Q: A phenylalanine on one of the target's strands lies against the binder, close to a tyrosine and a helix rich in hydrophobic side chains. The target is a DUF2118 domain-containing protein from Thermoprotei, possibly just one domain of it.

Target sequence: MVFSTKPTEKVLRDLEEIAKYYGRTICFKEFEERPCSEVFGYLIRGDAATGITVCNERNNLCVEVQEGNTLEVVELEGNEVFFQVDIGDFVRRGSILAYIITGKGEVRSFRAHNEGYIVFIHEDPTARPMRYTLILGSGGVRVRELRGG

The starting design is a 79-residue minibinder: MRFGRLVRRRRYRAPGMRIELRIYQVGPRRVALLVEVELPRPSEEARDLAEAILRNVGRSLARQGIRVVAVEETIRVVS

Predicted structure:
Amino acid sequence: MVFSTKPTEKVLRDLEEIAKYYGRTICFKEFEERPCSEVFGYLIRGDAATGITVCNERNNLCVEVQEGNTLEVVELEGNEVFFQVDIGDFVRRGSILAYIITGKGEVRSFRAHNEGYIVFIHEDPTARPMRYTLILGSGGVRVRELRGG
Amino acid sequence: MRFGRLVRRRRYRAPGMRIELRIYQVGPRRVALLVEVELPRPSEEARDLAEAILRNVGRSLARQGIRVVAVEETIRVVS
Repeated sequence: MVFSTKPTEKVLRDLEEIAKYYGRTICFKEFEERPCSEVFGYLIRGDAATGITVCNERNNLCVEVQEGNTLEVVELEGNEVFFQVDIGDFVRRGSILAYIITGKGEVRSFRAHNEGYIVFIHEDPTARPMRYTLILGSGGVRVRELRGG
Repeated sequence: MRFGRLVRRRRYRAPGMRIELRIYQVGPRRVALLVEVELPRPSEEARDLAEAILRNVGRSLARQGIRVVAVEETIRVVS
């Protein structure tokens, strides 16, 4: 039996928005804009992760990392990685973070072990296969709109 | 439905389903994306995965300055 479905209007609208505006990630340390590579360094080390704000133009959210924060480092890799989350999103245990595509075209789900906000997503520019590091914040993390409304 | 010249076809396999993405060129730097999911039973997981593929491929195309002007999703139930 075959079912034909209409294209989802939401998917097409989302792609049209992306084509009009390529949202970027903007990083801050102590209220000064800094390269995101530098800010990622603070997040991965943990001992200097305070006073950090990571803003995502794609969803109009900023994630603020405060004193007393709880951050989790999540690493994943694959031939291709299709993220289902972006910076500022809240995830629960078992939420799909990404679909991982193997070299043979197999699709596997990579799920969150713990809940929290996505603070940062880092792609290793030199890794083969593609390697990513996500920073999840479960405590001492606050999310606000980038541009208020 | 035919949109134009087929320029790329990719196949994915997931537990209990097969997925094929087709990209058609419908004009200069304009494409249509079709995803077809073949599985034994309708499932929301299949729809979620199909949409994830469309979004991620479409996002990649947008970064290259290629506009997605149509999206189609087909669920084919086979036994």

How do the two fit together?

A: The structures and outcomes here all come from computation, with nothing measured by experiment. That phenylalanine is the target's Phe82. The binder's first strand pairs with the target's Gly105 and Val107, while its helix spans Phe82, Tyr99 and the target's helix. Each variant is compared with the template, the best design so far, initially the starting one.

Q: The binder's Leu49 rests on the target's Tyr99 and Val107, and its Ile75 hydrogen-bonds to the target's Phe3, backbone to backbone. Is Leu49Phe with Ile75Arg better, worse or a tie?

A: Far worse, by prediction, and no reliable complex emerges. A rigid ring may crowd the leucine's spot, though the arginine could also be responsible.

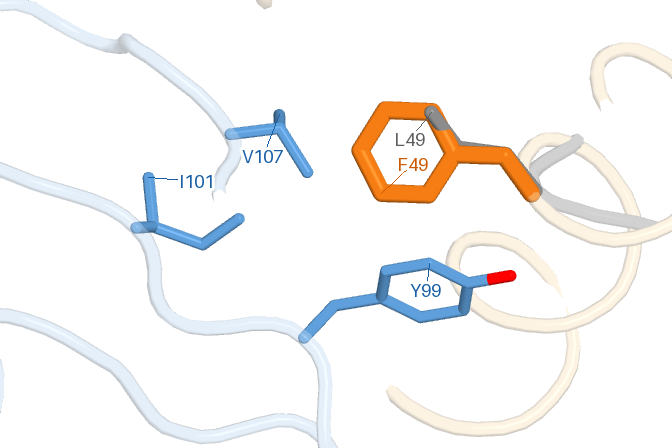
Leu49Phe is overlaid on the earlier pose by the target's Tyr99, Ile101 and Val107, with the old side chain gray, the new one orange and target residues blue. The close-ups each come from a single predicted structure, whose polar contacts are dashed; the text goes by what most predictions agree on, which may be fewer bonds.

Q: On the binder's fourth strand, Glu72 grazes the target's Ser4, and Glu73 its Thr5, Pro7 and Thr8. How do Glu72Tyr and Glu73Asn change affinity?

A: They probably leave it about unchanged, so the template stays. Tyr72 lies against the target's Thr5 and Pro7, and Asn73 forms a backbone hydrogen bond with its Lys6. Extra contacts here apparently bring little net benefit.

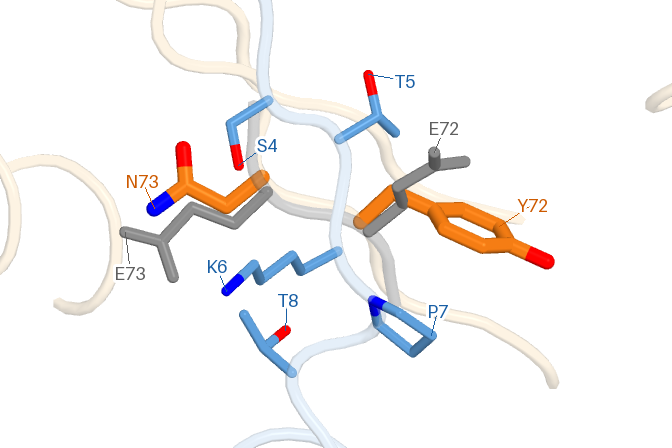
Glu72Tyr and Glu73Asn with target residues Ser4 through Thr8.

Q: Leu33, on the binder's third strand, and Gly58, in its helix, both brush the target's Leu15. Do Leu33Phe and Gly58Lys make a tighter or looser binder?

A: Neither; predicted affinity roughly matches the template, which is kept. Phe33 finds no stable contact, Lys58 reaches the target's Tyr21, and the pose shifts. The binder's Arg55 leaves the target's Lys10 and Val11 and hydrogen-bonds to its Phe83 and Gln84, so gains and losses may cancel.

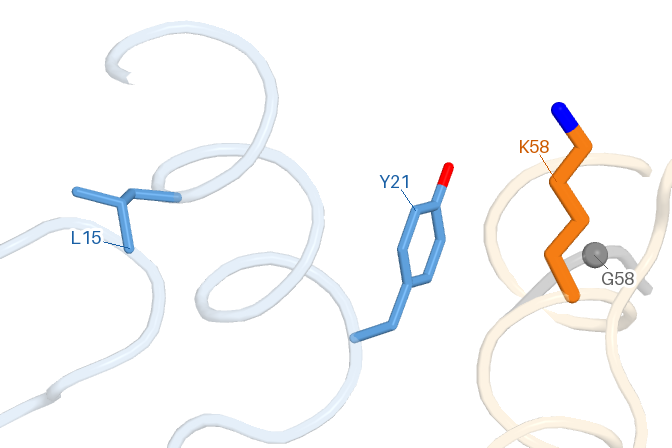
Gly58Lys with the target's Leu15 and Tyr21.

Q: In the binder's helix, Ala52 sits against the target's Tyr99, and Arg59 against its Ile18. What follows from Ala52Tyr with Arg59Met?

A: Decline, predicted to be steep, with no dependable pose. Tyrosine may not fit where a methyl group meets the target's ring, but neither change is tested alone.

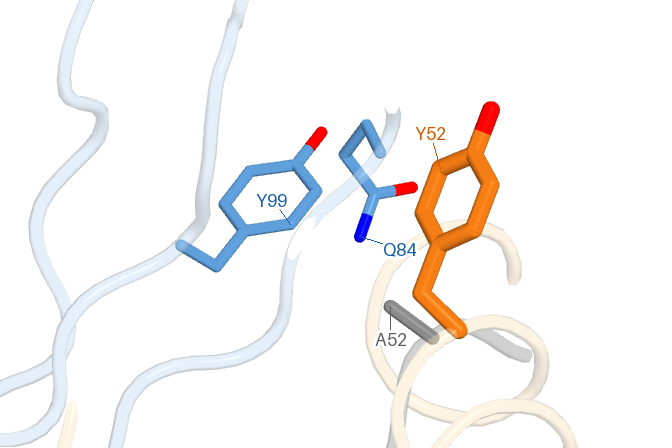
Ala52Tyr with the target's Gln84 and Tyr99.

Q: Tyr12, on the binder's first strand, covers the target's Phe82, Ile101 and Val107, while Glu73 skims Thr5, Pro7 and Thr8. How does Tyr12Val with Glu73Gln rate?

A: Much worse in the prediction, which cannot place the binder with confidence. Valine is probably too short to cover the hydrophobic patch that the ring spans, although Gln73 may contribute.

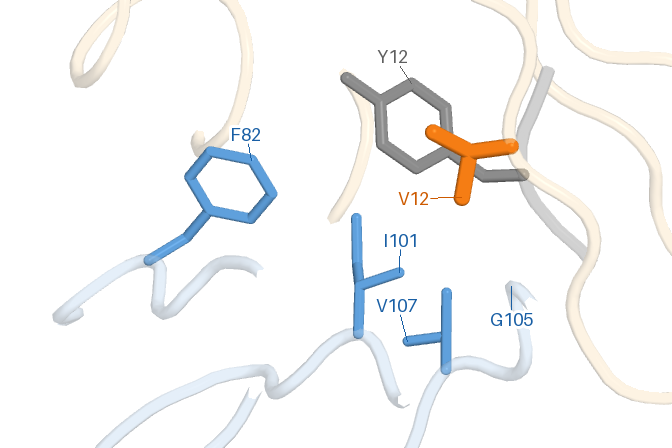
Tyr12Val with the target's Phe82, Ile101, Gly105 and Val107.

Q: The binder's helix meets the target's Phe82 through Asn56. What do Asn56Val and, at the lightly touching strand position, Glu73Ser do to affinity?

A: They probably lower it sharply, and no trustworthy pose remains. Valine branches close to the backbone and suits helices rather poorly, so it may sit badly against the ring. Serine's share is unknown.

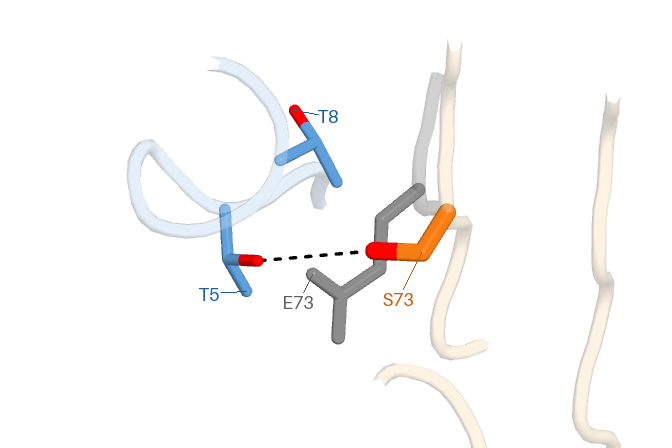
Glu73Ser with the target's Thr5 and Thr8.

Q: On the binder's strands, Arg10 forms a salt bridge with the target's Glu80, and Val71 touches its Leu12. Tighter or looser with Arg10Ile and Val71Ile?

A: Far looser, as modelled, without a settled complex. Isoleucine cannot form the salt bridge, and an extra carbon at 71 might crowd the target's helix. Either could explain it.

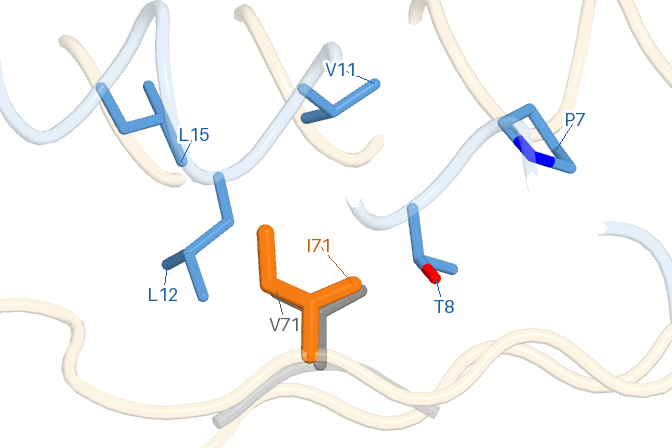
Val71Ile with the target's Pro7, Thr8, Val11, Leu12 and Leu15.

Q: The binder's Leu49 lies on the target's Tyr99 and Val107, and Glu51 on its Val11. What is the effect of Leu49Asp with Glu51Pro?

A: A large predicted decline, with no credible pose. Aspartate puts charge against a hydrophobic surface and proline disrupts helical hydrogen bonding, so both are plausible causes.

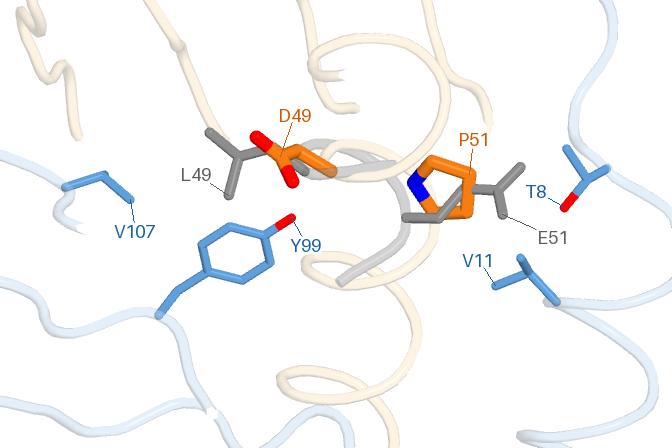
Leu49Asp and Glu51Pro overlaid on the earlier pose, with the target's Thr8, Val11, Tyr99 and Val107.

Q: Ala62, in the binder's helix, only just reaches the target's Ile18, Ala19 and Tyr22. Val77, on its last strand, bonds to the backbone of the target's Met1 and touches Phe3. Where do Ala62Leu and Val77Met land?

A: Better, by prediction, and this variant becomes the template. Leu62 nestles against the target's Leu15, Ile18 and Ala19, while Met77 holds no lasting contact. Filling hydrophobic space beside the target's helix is the likelier source of the gain.

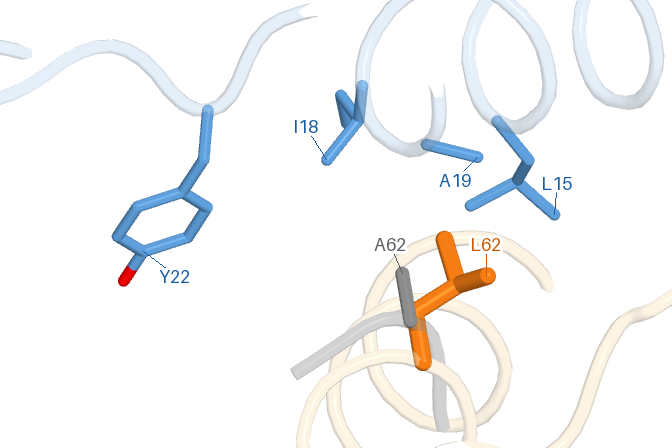
Ala62Leu with the target's Leu15, Ile18, Ala19 and Tyr22.

Q: The binder's Ala52 touches the target's Tyr99, and Val68, in a loop, touches its Leu15. How does affinity respond to Ala52Gln with Val68Met?

A: It probably drops a long way, and the binder's placement becomes uncertain. A second larger residue at 52 suggests limited room there, though the longer methionine could also interfere.

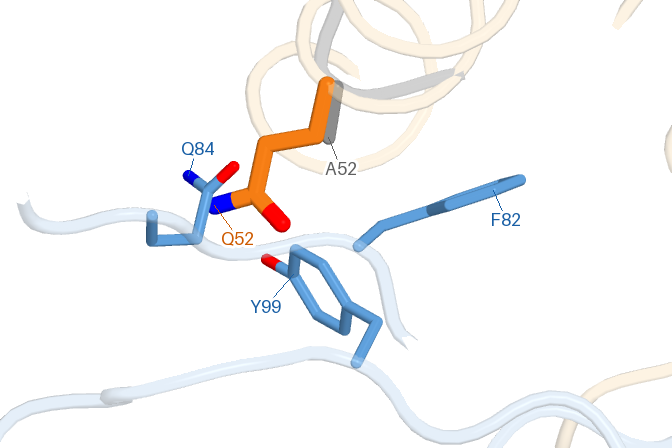
Ala52Gln overlaid on the earlier pose, with the target's Phe82, Gln84 and Tyr99.

Q: The binder's Arg13 pairs its backbone with the target's Gly105 and Val107 and also hydrogen-bonds to the backbone of Lys104. Glu72 grazes the target's Thr8. Is Arg13Gln with Glu72Ser tighter or looser?

A: Looser, the model says. Gln13 keeps the strand pairing but lacks the bond to Lys104, and Ser72 just brushes the target's Pro7. Losing arginine's reach or charge may be the cost.

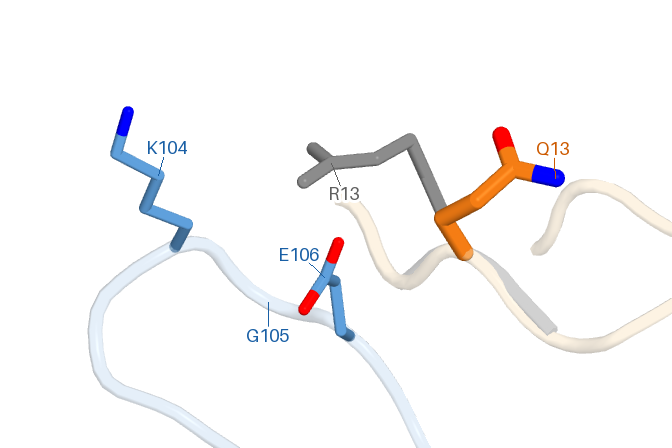
Arg13Gln with the target's Lys104, Gly105 and Glu106.

Q: What comes of Arg13Glu at that same position, together with Arg47His, where the binder's helix leans on the target's Pro7?

A: A large predicted decline. The strand pairing survives, but the bond to Lys104 goes and His47 makes no consistent contact. Glu13 may also be repelled by the target's nearby Glu106.

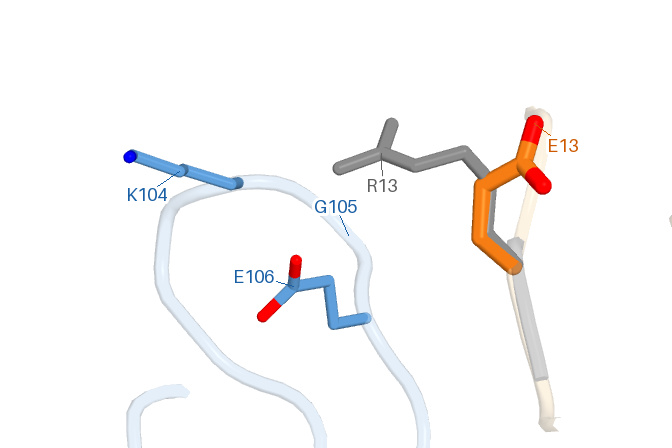
Arg13Glu with the target's Lys104, Gly105 and Glu106.

Q: Arg13Trp replaces that hydrogen-bonding arginine, and Ala52Gln replaces the alanine facing the target's Tyr99. Better, worse or a tie?

A: Far worse, as computed, with no convincing complex. Gln52 has already appeared in a variant with that outcome, so this says little about tryptophan itself.

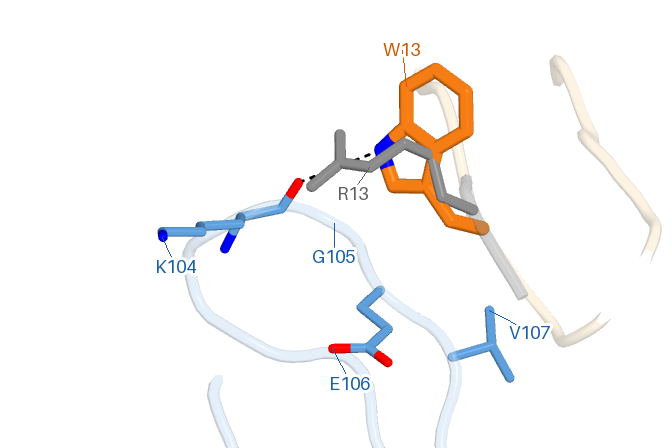
Arg13Trp with target residues Lys104 through Val107.

Q: In this template the binder's Tyr12 rests on the target's Ile101 and Val107, and Ala14 skims Val107. How do Tyr12Leu and Ala14Ile affect affinity?

A: They probably reduce it greatly, leaving no reliable pose. Leucine, like valine, may be a poor substitute for a broad, flat ring, or Ile14 may crowd the paired strands.

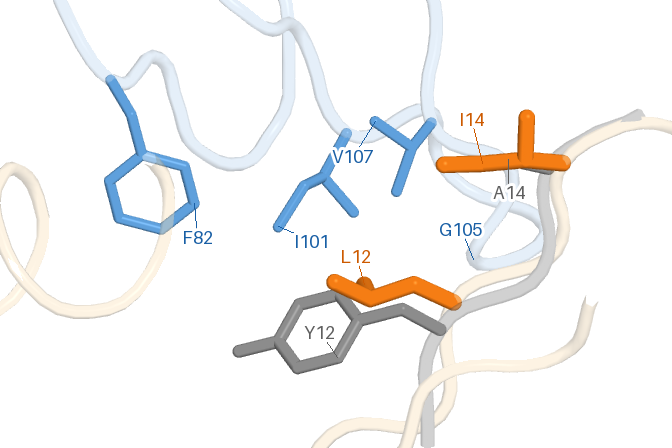
Tyr12Leu and Ala14Ile with the target's Phe82, Ile101, Gly105 and Val107.

Q: The binder's Arg11 brushes the target's Gly105, and Leu62 contacts its Leu15, Ile18 and Ala19. Does Arg11Leu with Leu62Met tighten or loosen binding?

A: It is predicted to loosen it. Leu11 still only brushes Gly105, and Met62 misses Ile18. The binder's last strand regains contacts with the target's Met1 and Phe3, without rescuing the variant. Flexible methionine may fill this space less snugly than a branched side chain.

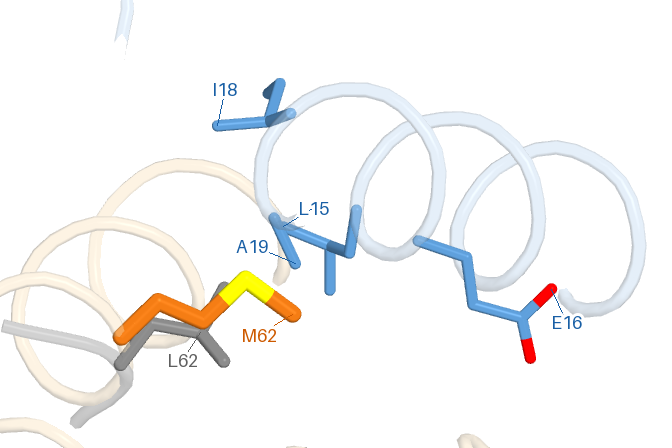
Leu62Met with the target's Leu15, Glu16, Ile18 and Ala19.

Q: In the binder's helix, Arg59 lies along the target's Ile18 and Arg63 grazes its Tyr22. A verdict on Arg59Leu with Arg63Lys?

A: Improvement, by prediction, and both changes enter the template. Leu59 lightly touches the target's Leu15, Ile18 and Tyr22, while Lys63 has no persistent partner. The contacts don't explain the gain, though leucine may suit this hydrophobic face better than a charged residue.

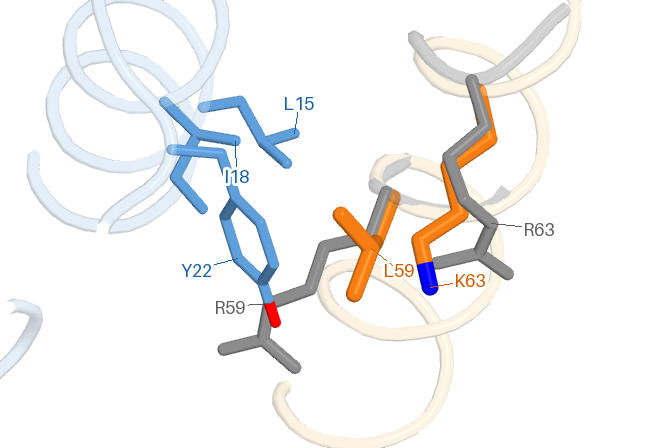
Arg59Leu and Arg63Lys with the target's Leu15, Ile18 and Tyr22.

Q: The binder's Leu62 now sits on the target's Ile18 and Ala19, and Ala70, on its fourth strand, just reaches Leu12. How does Leu62Val with Ala70Ile compare?

A: Better, as modelled, so this is the new template. Val62 touches the target's Leu15 as well as Ile18 and Ala19, and the binder's Leu59 settles onto Ile18. Ile70 still only grazes Leu12. The smaller valine may let the helices nest more closely, though its effect is not isolated.

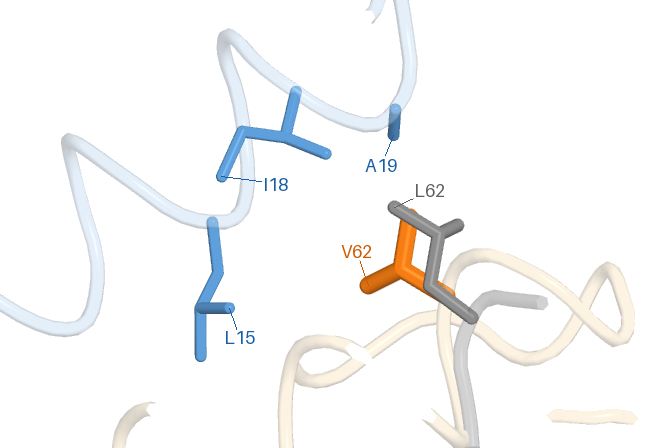
Leu62Val with the target's Leu15, Ile18 and Ala19.

Q: The binder's Ala14 lightly touches the target's Val107, and Glu73 its Thr8. What happens to affinity with Ala14Arg and Glu73Arg?

A: It probably falls steeply. Yet Arg14 lies against the target's Val107 and hydrogen-bonds to its backbone and to Ser109, while Arg73 pairs with the backbone of the target's Lys6. These added contacts leave the loss unexplained.

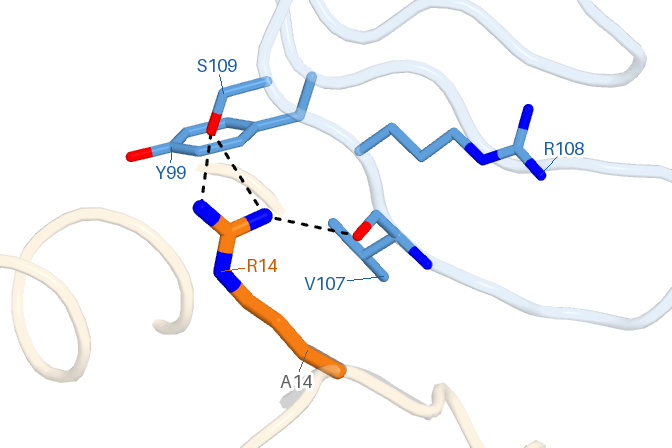
Ala14Arg with the target's Tyr99, Val107, Arg108 and Ser109.

Q: The binder's Glu51 touches the target's Val11, and Val62 its Leu15, Ile18 and Ala19. Tighter or looser with Glu51Asn and Val62Leu?

A: Much looser, by prediction. Asn51 keeps Val11, but Leu62 misses Ile18, and the binder's Lys63 loses a contact it has in this template with the target's Tyr22. Leucine seems useful in place of alanine but may be too bulky alongside Leu59. Asparagine could also weaken the helix or forfeit attraction to the target's Lys10.

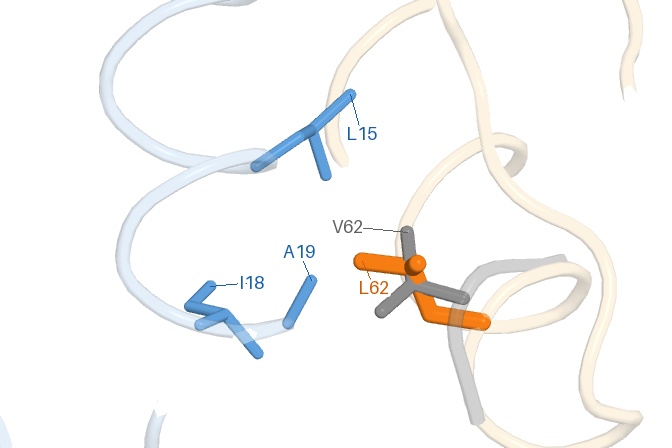
Val62Leu with the target's Leu15, Ile18 and Ala19.

Q: Which design comes out best overall?

A: The template carrying Arg59Leu, Ala62Val, Arg63Lys, Ala70Ile and Val77Met. It is predicted to bind far better than the start, with a confidently modelled interface.

Final sequence: MRFGRLVRRRRYRAPGMRIELRIYQVGPRRVALLVEVELPRPSEEARDLAEAILRNVGLSLVKQGIRVVIVEETIRMVS

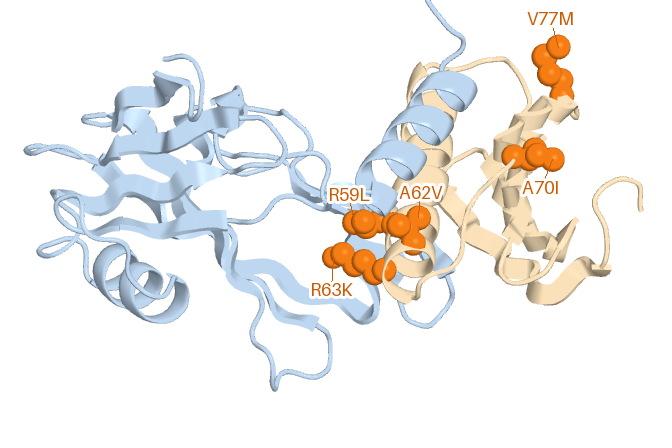
The whole final complex, with the target pale blue, the binder pale orange and side chains that differ from the start as orange spheres.

Q: What does this target want from a binder?

A: Since the changes come in pairs, single-position preferences are inferences. The predictions favor compact, branched hydrophobic side chains against the target's Leu15, Ile18, Ala19 and Tyr22, best supplied here by the binder's Leu59 and Val62. The binder's Val68 and Val71 extend that cover along the target's helix, where Glu51 meets Val11 and Arg55 forms a salt bridge with Asp14.

Against the target's strands, they favor keeping the binder's aromatic Tyr12 on Ile101 and Val107, Leu49 and a small Ala52 on Tyr99, and Ile53 and Asn56 on Phe82. They also favor Arg10 opposite the target's Glu80, and arginine at 13, whose backbone pairs with Gly105 and Val107, although its bond to Lys104 is not evident in the final model.

They weigh against larger residues at binder positions 14 and 52, losing the ring at 12, a ring or charge at 49, acid at 13 and proline within the helix. Extra contacts with the target's N-terminal stretch bring no predicted gain in these variants.